A nanobody against a Planctomycetales 8-oxo-dGTP diphosphatase

The target was 8-oxo-dGTP diphosphatase from a Planctomycetales bacterium.

Target sequence: MSEPTRIGIAVVEHHGRFLVGRRGTDASLAGKAEFPGGKALPTESPAEAARRECEEETGLPVRIAAAYPTHVEAYEHDTVELHFFACELTQPSDDPCPEPLPPFRWVTRAELAELDFPSGNRHLLRFLTAATQIRQATDSPS

Starting nanobody, numbered sequentially along the chain: QVQLQESGGGLVQAGGSLRLSCAASGNISSTLNTGWYRQAPGKEREFVAAITIGSEPFYADSVKGRFTISRDNAKNTVYLQMNSLKPEDTAVYYCASDAPQYWGQGTQVTVSS

The two are predicted to dock like this:
């Protein structure tokens, strides 16, 4: 049985917006939304991969704030481990959202809820987007 | 700008229970999700549990069935009930808001064998 493919994924939030791109011509997932990320090298952890891939793909350096639960996808001849990390920009700034490299862009939480991500992201996205409204009128008897 | 204050940590024997509290203050109307993360020495901080404004809970697999997250909106407080504690649950537990944007200062939980 082959070793699983380990993918490090950077969930970058800054001033209430998330860093999101779009998958290229990969036939099975073409056009879907994605967070920055990629395969971990044999000599690096998934967290190191998430940080490295984020900077390479988006031009924005980040640090790991926390690990989300890992999601495992099983295919006929491969097992893929999706390692999600909450990330923060390493260059704190009052600027709202620094410009990433295309095709990455900053999206609001409401927009994040509408984007079409691969199924392996489903659980995390449900968490990230479940509370999309300010509940001022519904906090009674809060 | 949300301030989060954790409480309820301490020393407990394996198999025991603790209840952590996270009281929120400040501009609470901007708070979306509230959760608990933990960091053991030399390890990355990891997700433990979170609860949405709508009271939908999420748990890491390592704590499912043992930990229960809940919220009291009247008190702007989120609770983590930790049962059947194991030495590997030993960590500083942080309360965090959003995905996440606001962090508390942490409360130590130590589970002795």
């Amino acid at each position: 049985m082959s070793e699983p493919t380990r993918i490090g994924i950077a969930v970058v939030e800054h001033h209430g917006r998330f860093l999101v791109g779009r998958r290229g011509t990969d036939a099975s997932l073409a056009g879907k939304a994605e967070f920055p990320g990629g395969k971990a090298l044999p000599t690096e952890s998934p967290a190191e991969a998430a940080r490295r891939e984020c900077e390479e793909e988006t031009g924005l350096p980040v640090r790991i704030a926390a690990a989300y639960p890992t999601h495992v996808e099983a295919y006929e001849h491969d097992t893929v481990e999706l390692h999600f990390f909450a990330c923060e920009l390493t260059q704190p700034s009052d600027d709202p959202c620094p410009e990433p490299l295309p095709p990455f862009r900053w999206v609001t939480r409401a927009e994040l809820a509408e984007l079409d991500f691969p199924s392996g992201n489903r659980h995390l996205l449900r968490f990230l987007t479940a509370a999309t409204q300010i509940r001022q009128a519904t906090d009674s008897p809060s | 700008q949300v301030q989060l204050q954790e409480s309820g940590g301490g020393l407990v024997q394996a198999g025991g229970s603790l209840r952590l509290s996270c009281a929120a203050s400040g501009n609470i109307s901007s708070t979306l999700n509230t959760g608990w993360y933990r960091q053991a020495p030399g390890k990355e901080r990891e997700f433990v549990a979170a609860i949405t404004i709508g009271s939908e809970p999420f748990y890491a697999d390592s704590v499912k069935g043992r930990f229960t997250i809940s919220r009291d909106n009247a008190k702007n407080t989120v609770y983590l009930q930790m049962n059947s504690l194991k030495p590997e649950d030993t960590a500083v537990y942080y309360c965090a808001s959003d995905a996440p944007q606001y962090w508390g200062q942490g409360t130590q939980v130590t589970v002795s064998s």

The structures here were computed, so every effect on binding is a prediction, not a measurement.

We begin with D98S, in the nanobody's CDR3. Its predicted effect was strongly negative. Asp98 had only grazed the target's Arg109 and Phe127, and serine did likewise while also brushing the target's Glu13. Elsewhere, the binder's Trp103 gained packing on the target's Ala66. These contacts hardly explain the loss, though a negative charge near Arg109 may have helped.

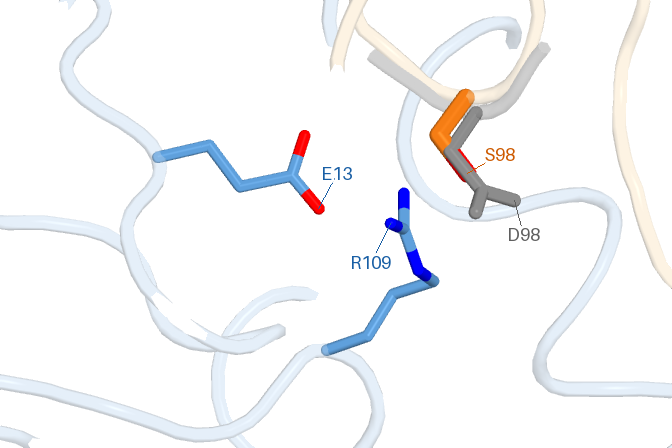
D98S near the target's Glu13 and Arg109, with the old side chain gray, the new one orange and target residues blue. Here and below, any dashes link polar atoms that lie close in one sampled model; only those that persist from model to model count as bonds in the text.

The next variant paired A50Y in CDR2 with D98G, and the predicted effect was heavily negative. Ala50 had rested on the target's Phe127, a helix residue, but now the nanobody had no reliable placement. Tyrosine may have crowded that ring, or glycine may have loosened CDR3.

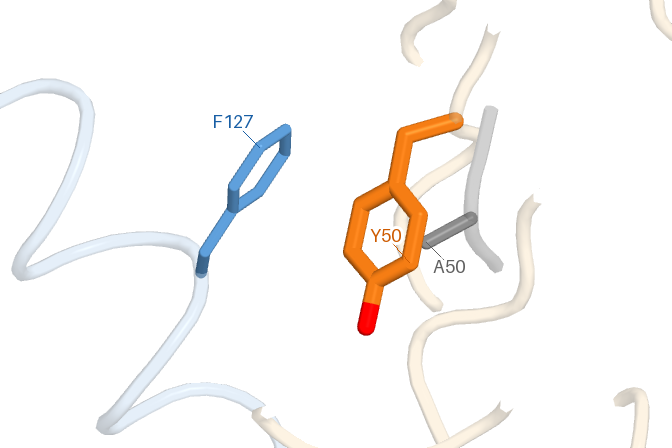
A50Y beside the target's Phe127.

D98V, on its own, had a large negative predicted effect. The light contacts with the target's Arg109 and Phe127 gave way to an uncertain binding position. With neither a small polar residue nor a branched hydrophobic one able to replace it, Asp98 seemed to matter more than its contacts suggested.

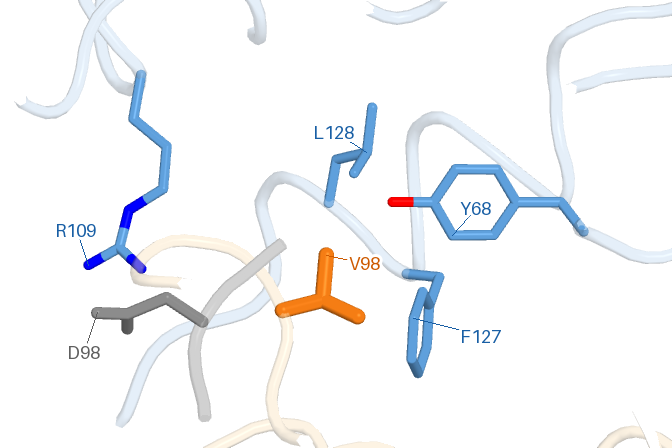
D98V among the target's Tyr68, Arg109, Phe127 and Leu128.

For L32Y in CDR1 with F58I in CDR2, the prediction was sharply negative. Leu32 had lain against the target's Arg109 and Ala131, and tyrosine kept only Arg109. Phe58 had packed on the target's His123 and Phe127, and isoleucine kept only Phe127. Both swaps gave up helical surface, so either could have been responsible.

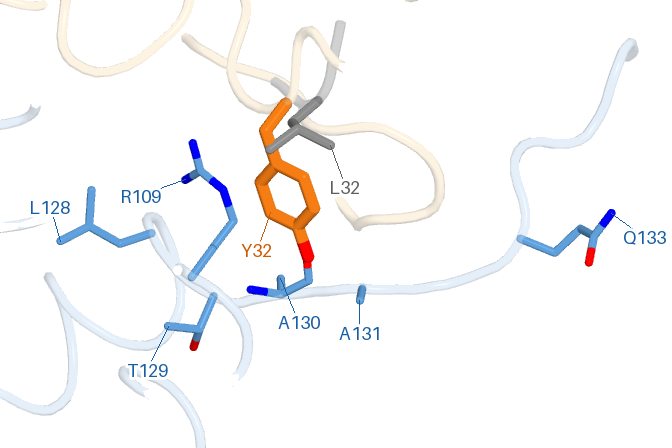
L32Y near the target's Arg109, Ala130 and Ala131.

Then came F58W with A99S, and the predicted effect was positive. Where Phe58 had touched the target's His123 and Phe127, tryptophan spanned Tyr68, Pro69, Leu124 and Phe127, its broad ring bridging a loop and a helix. In CDR3, Ser99 kept alanine's packing on the target's Phe18 and its backbone hydrogen bond to Tyr68, and added a hydrogen bond to the target's Glu13. Either change could have helped, and both were carried forward in what became the current lead.

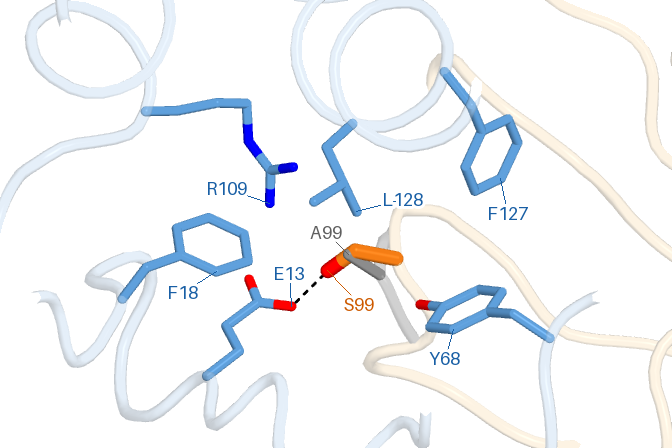
A99S with the target's Glu13, Phe18, Tyr68 and Arg109.

Combining E56N and W58Y in CDR2 gave a strongly negative predicted effect. In the current lead, Glu56 only skimmed the target's Arg126, and asparagine found no lasting partner. Tyr58 held the target's Phe127 but let go of Tyr68, Pro69 and Leu124. An aromatic ring did not guarantee tryptophan's reach, although the lost charge at 56 may also have counted.

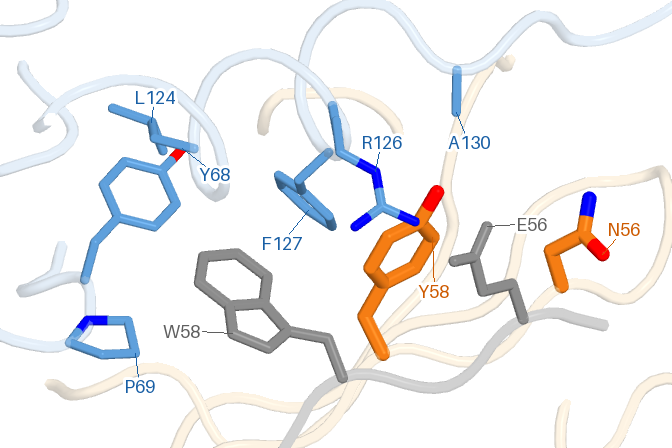
W58Y and E56N facing the target's Tyr68, Pro69, Leu124, Arg126 and Phe127.

With E56S and W58L, the predicted effect was negative by a wide margin. Serine lost the faint contact with the target's Arg126, and leucine retained only Phe127 from tryptophan's patch. The binder's framework residue Arg45 also stopped packing on the target's Ala66, so the disturbance extended beyond the swapped positions.

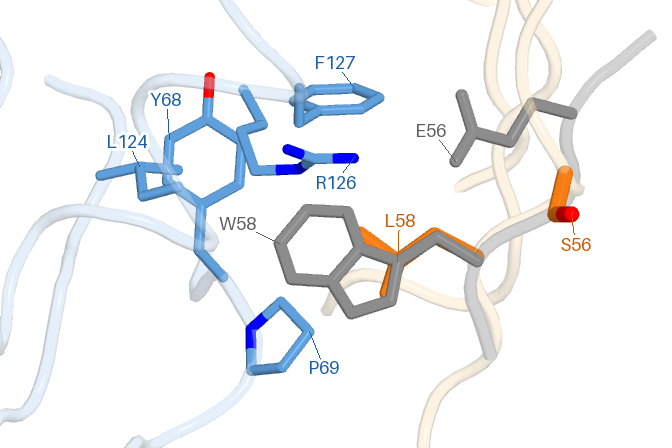
W58L and E56S opposite the target's Pro69, Leu124, Arg126 and Phe127.

Another variant joined N33V in CDR1 to W58I. Its predicted effect was severely negative, and no dependable pose emerged. Asn33 had both packed on the target's Phe127 and hydrogen-bonded to its backbone, a bond that valine's side chain cannot make. Tryptophan's wide ring was removed too, so the two costs could not be separated.

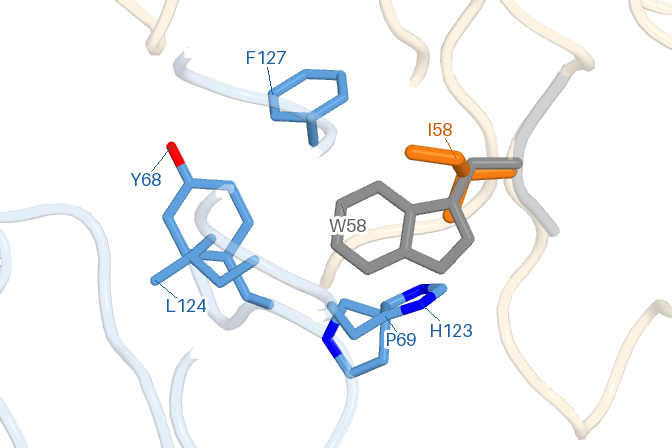
W58I with the target's Tyr68, Pro69, His123, Leu124 and Phe127.

W58T together with S99T was strongly negative in the prediction, and the complex was again poorly defined. Threonine is far too small to cover the target surface that Trp58 had covered. At 99 it preserved the hydroxyl but added a methyl group near the target's Glu13, Phe18 and Tyr68, with consequences that this pair could not reveal.

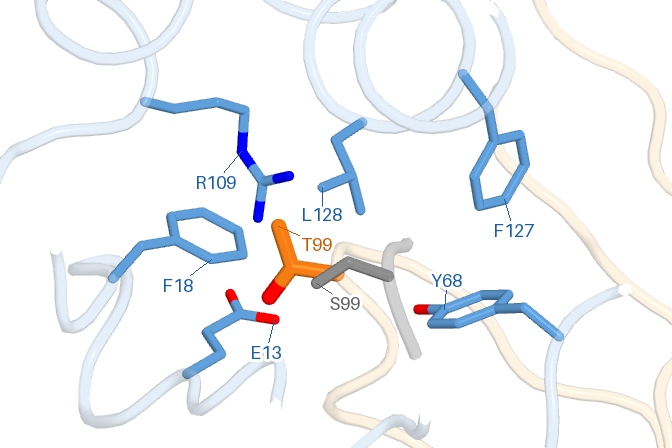
S99T, laid onto the earlier design's pose, near the target's Glu13, Phe18 and Tyr68.

The predicted effect of S29R, in CDR1, was neutral. Neither serine nor arginine made stable contact with the target, which probably explains why so large a change in size and charge mattered so little. The current lead kept Ser29.

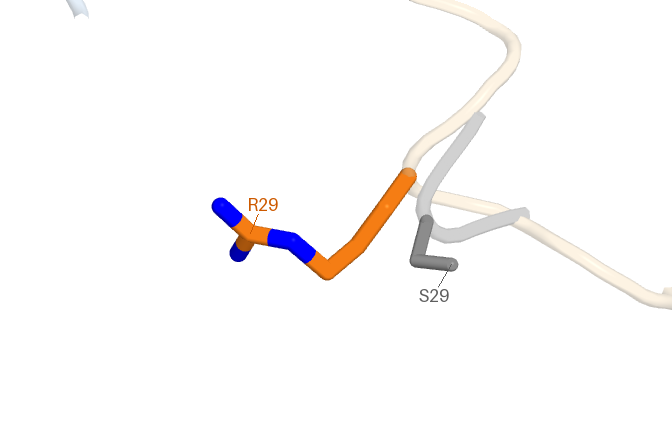
S29R, with no target residue close enough to be drawn.

E56D was essentially neutral in the prediction. The shorter aspartate formed a salt bridge with the target's Arg126, which glutamate had only brushed. That brought no clear gain, perhaps because a surface ion pair competes with water. The binder's Glu56 stayed.

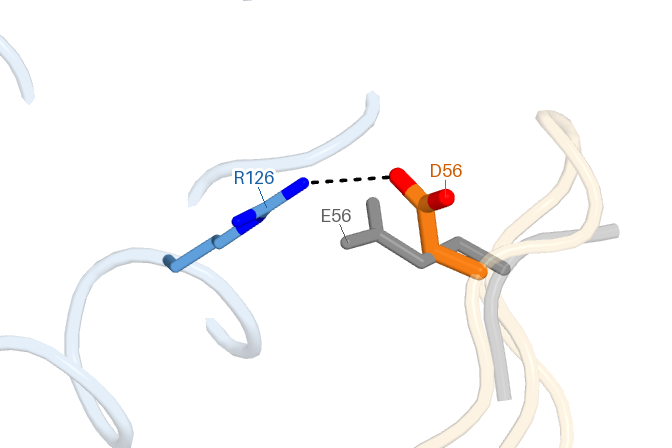
E56D beside the target's Arg126.

W58L alone produced a large negative predicted effect. Leucine touched the target's Phe127 but lost Tyr68, Pro69 and Leu124, and the binder's Asp98 ended up near the like-charged Glu13 of the target. This single swap was enough to cause a major loss, suggesting that the site needed a broad ring as well as hydrophobicity.

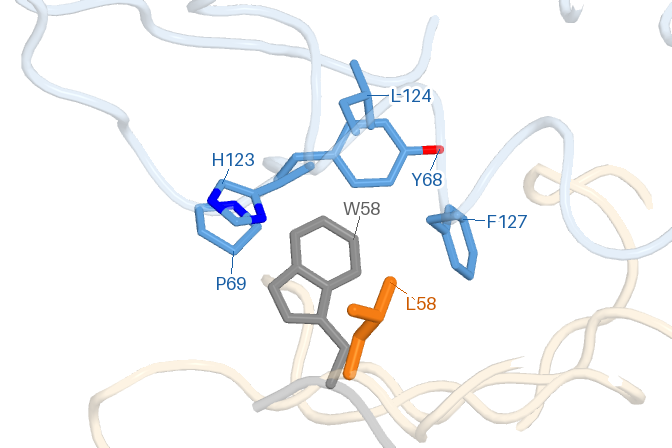
W58L against the target's Tyr68, Pro69, His123, Leu124 and Phe127.

When S30D in CDR1 was combined with A50K, the predicted effect was deeply negative. The nanobody could no longer be placed with confidence. Ser30 had made no persistent target contact, whereas Ala50 had sat on the target's Phe127. A long, charged lysine against that ring was the likelier culprit, though it was not tested alone.

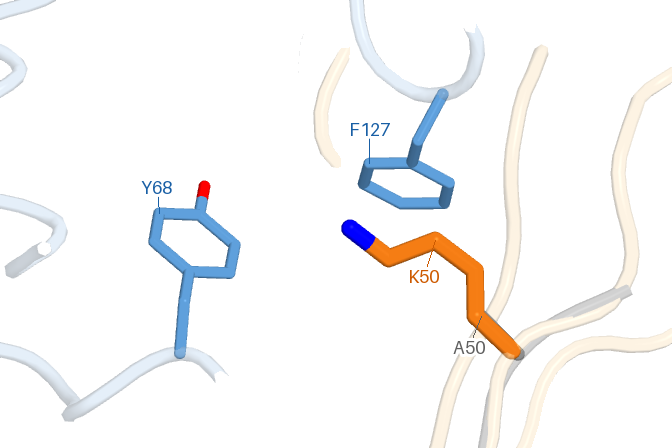
A50K, laid onto the earlier design's pose, by the target's Tyr68 and Phe127.

Next was P100V in CDR3, whose predicted effect was positive. Proline had made only glancing contact with the target's Glu13, Tyr68 and Ala86. Valine packed on Ala86, in a strand, and made a backbone hydrogen bond to Glu13. Proline lacks a backbone NH, so replacing it supplied a donor and may have let the loop settle differently. In keeping with that, the binder's Asp98 gained a backbone hydrogen bond to the target's Arg109, and the binder's Gln101 bonded to the backbone of the target's Gly16. This variant became the current lead.

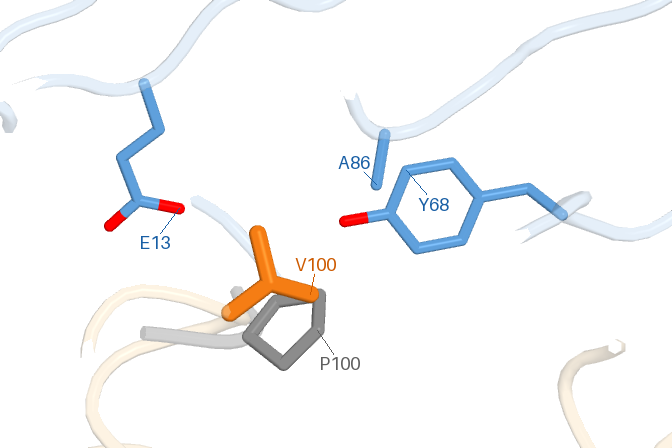
P100V with the target's Glu13, Tyr68 and Ala86.

For N33I, the predicted effect was negative. Isoleucine packed on the target's Phe127 and Ala131 but gave up asparagine's hydrogen bond to the Phe127 backbone. The binder's Trp58 traded the target's Pro69 and Leu124 for Arg126, and Val100 lost its bond to the target's Glu13. Asn33 seemed to hold the nanobody in register in a way that extra hydrophobic contact could not.

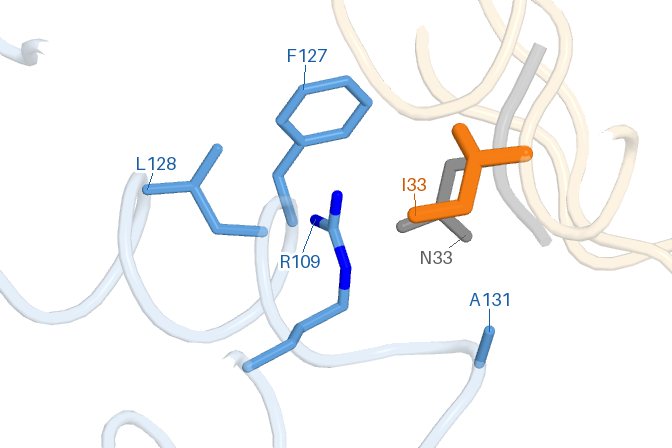
N33I among the target's Arg109, Phe127, Leu128 and Ala131.

W58L was then tried with Val100 in place, and its predicted effect was strongly negative. Tryptophan in the current lead covered the target's Pro69, His123, Leu124 and Phe127, while leucine kept no consistent contact. The binder also lost Glu56's salt bridge to the target's Arg126, and the backbone bonds from Asp98 and Val100 to the target's Arg109 and Glu13. The improved CDR3 apparently still depended on Trp58 as an anchor.

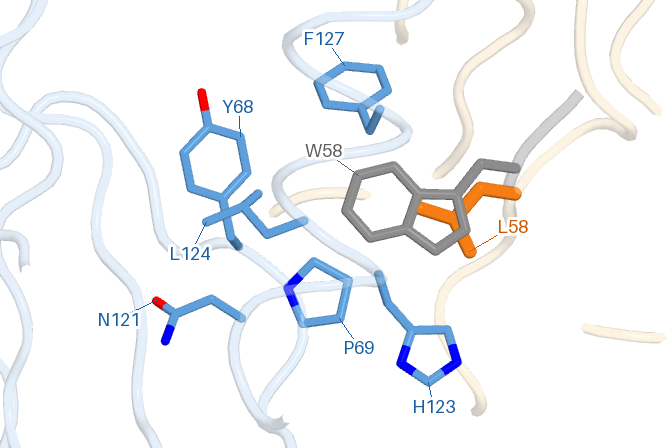
W58L near the target's Pro69, His123, Leu124 and Phe127.

A50T with S99G gave a large negative predicted effect. Threonine still packed on the target's Phe127, but glycine lost the hydrogen bond that Ser99 made, in the current lead, to the target's Arg109. The bond from the binder's Asn33 to the target's Phe127 also disappeared, as did the backbone bonds of the binder's Asp98 and Val100. Extra bulk at 50, extra flexibility at 99, or both could have unsettled this network.

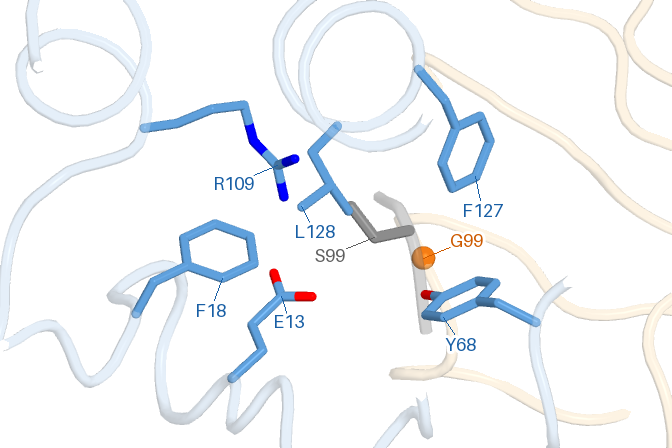
S99G with the target's Glu13, Phe18, Tyr68 and Arg109.

L32M with E56D came out about neutral in the prediction. Methionine exchanged leucine's packing on the target's Ala131 for light contact with Ile134 and Arg135. Aspartate this time lost the salt bridge to the target's Arg126. Both positions appeared to tolerate conservative swaps, and the current lead was unchanged.

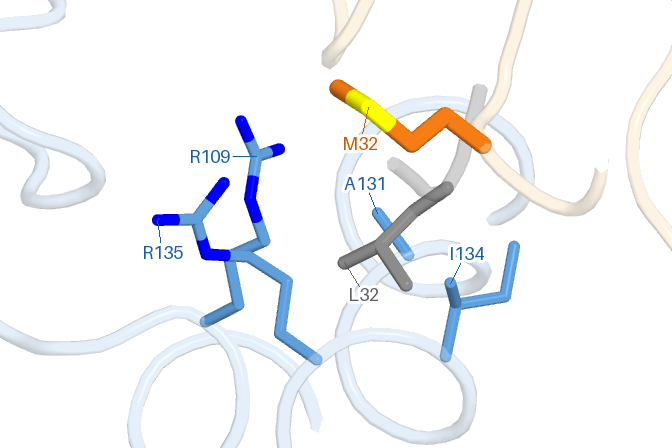
L32M near the target's Arg109, Ala131, Ile134 and Arg135.

The best design overall carried F58W, A99S and P100V. Its predicted effect relative to the starting nanobody was strongly positive, and its interface was modeled with confidence.

Final sequence: QVQLQESGGGLVQAGGSLRLSCAASGNISSTLNTGWYRQAPGKEREFVAAITIGSEPWYADSVKGRFTISRDNAKNTVYLQMNSLKPEDTAVYYCASDSVQYWGQGTQVTVSS

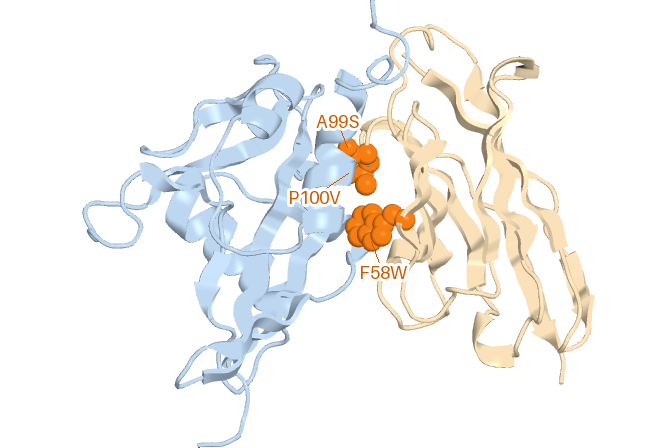
The whole final complex, with the target pale blue, the binder pale orange and the side chains that differ from the start as orange spheres.

So what did this target want from a binder? The predictions favored covering its Phe127 from several sides. That meant tryptophan at binder position 58, reaching also to the target's Pro69, His123 and Leu124, asparagine at 33 to bond with the Phe127 backbone, and a small alanine at 50. Throughout the successive leads, the framework was left intact, and in the best design the binder's Tyr37, Arg45 and Phe47 lay along the target's Ala65 to Pro69, with the latter two making backbone hydrogen bonds to Ala67.

In CDR3, the predictions favored aspartate at 98 and a small residue at 99, where serine could hydrogen-bond to the target's Arg109. At 100 they favored valine, offering a free backbone NH near the target's Glu13 and a compact side chain for Ala86. Binder position 29 accepted arginine, 32 accepted methionine, and 56 accepted either acid.

The swaps to avoid, on these predictions, were shrinking Trp58, replacing Asp98 and making Asn33 hydrophobic. Enlarging Ala50, removing the charge at 56 and putting glycine or threonine at 99 also looked risky, although those swaps were only ever tested alongside others.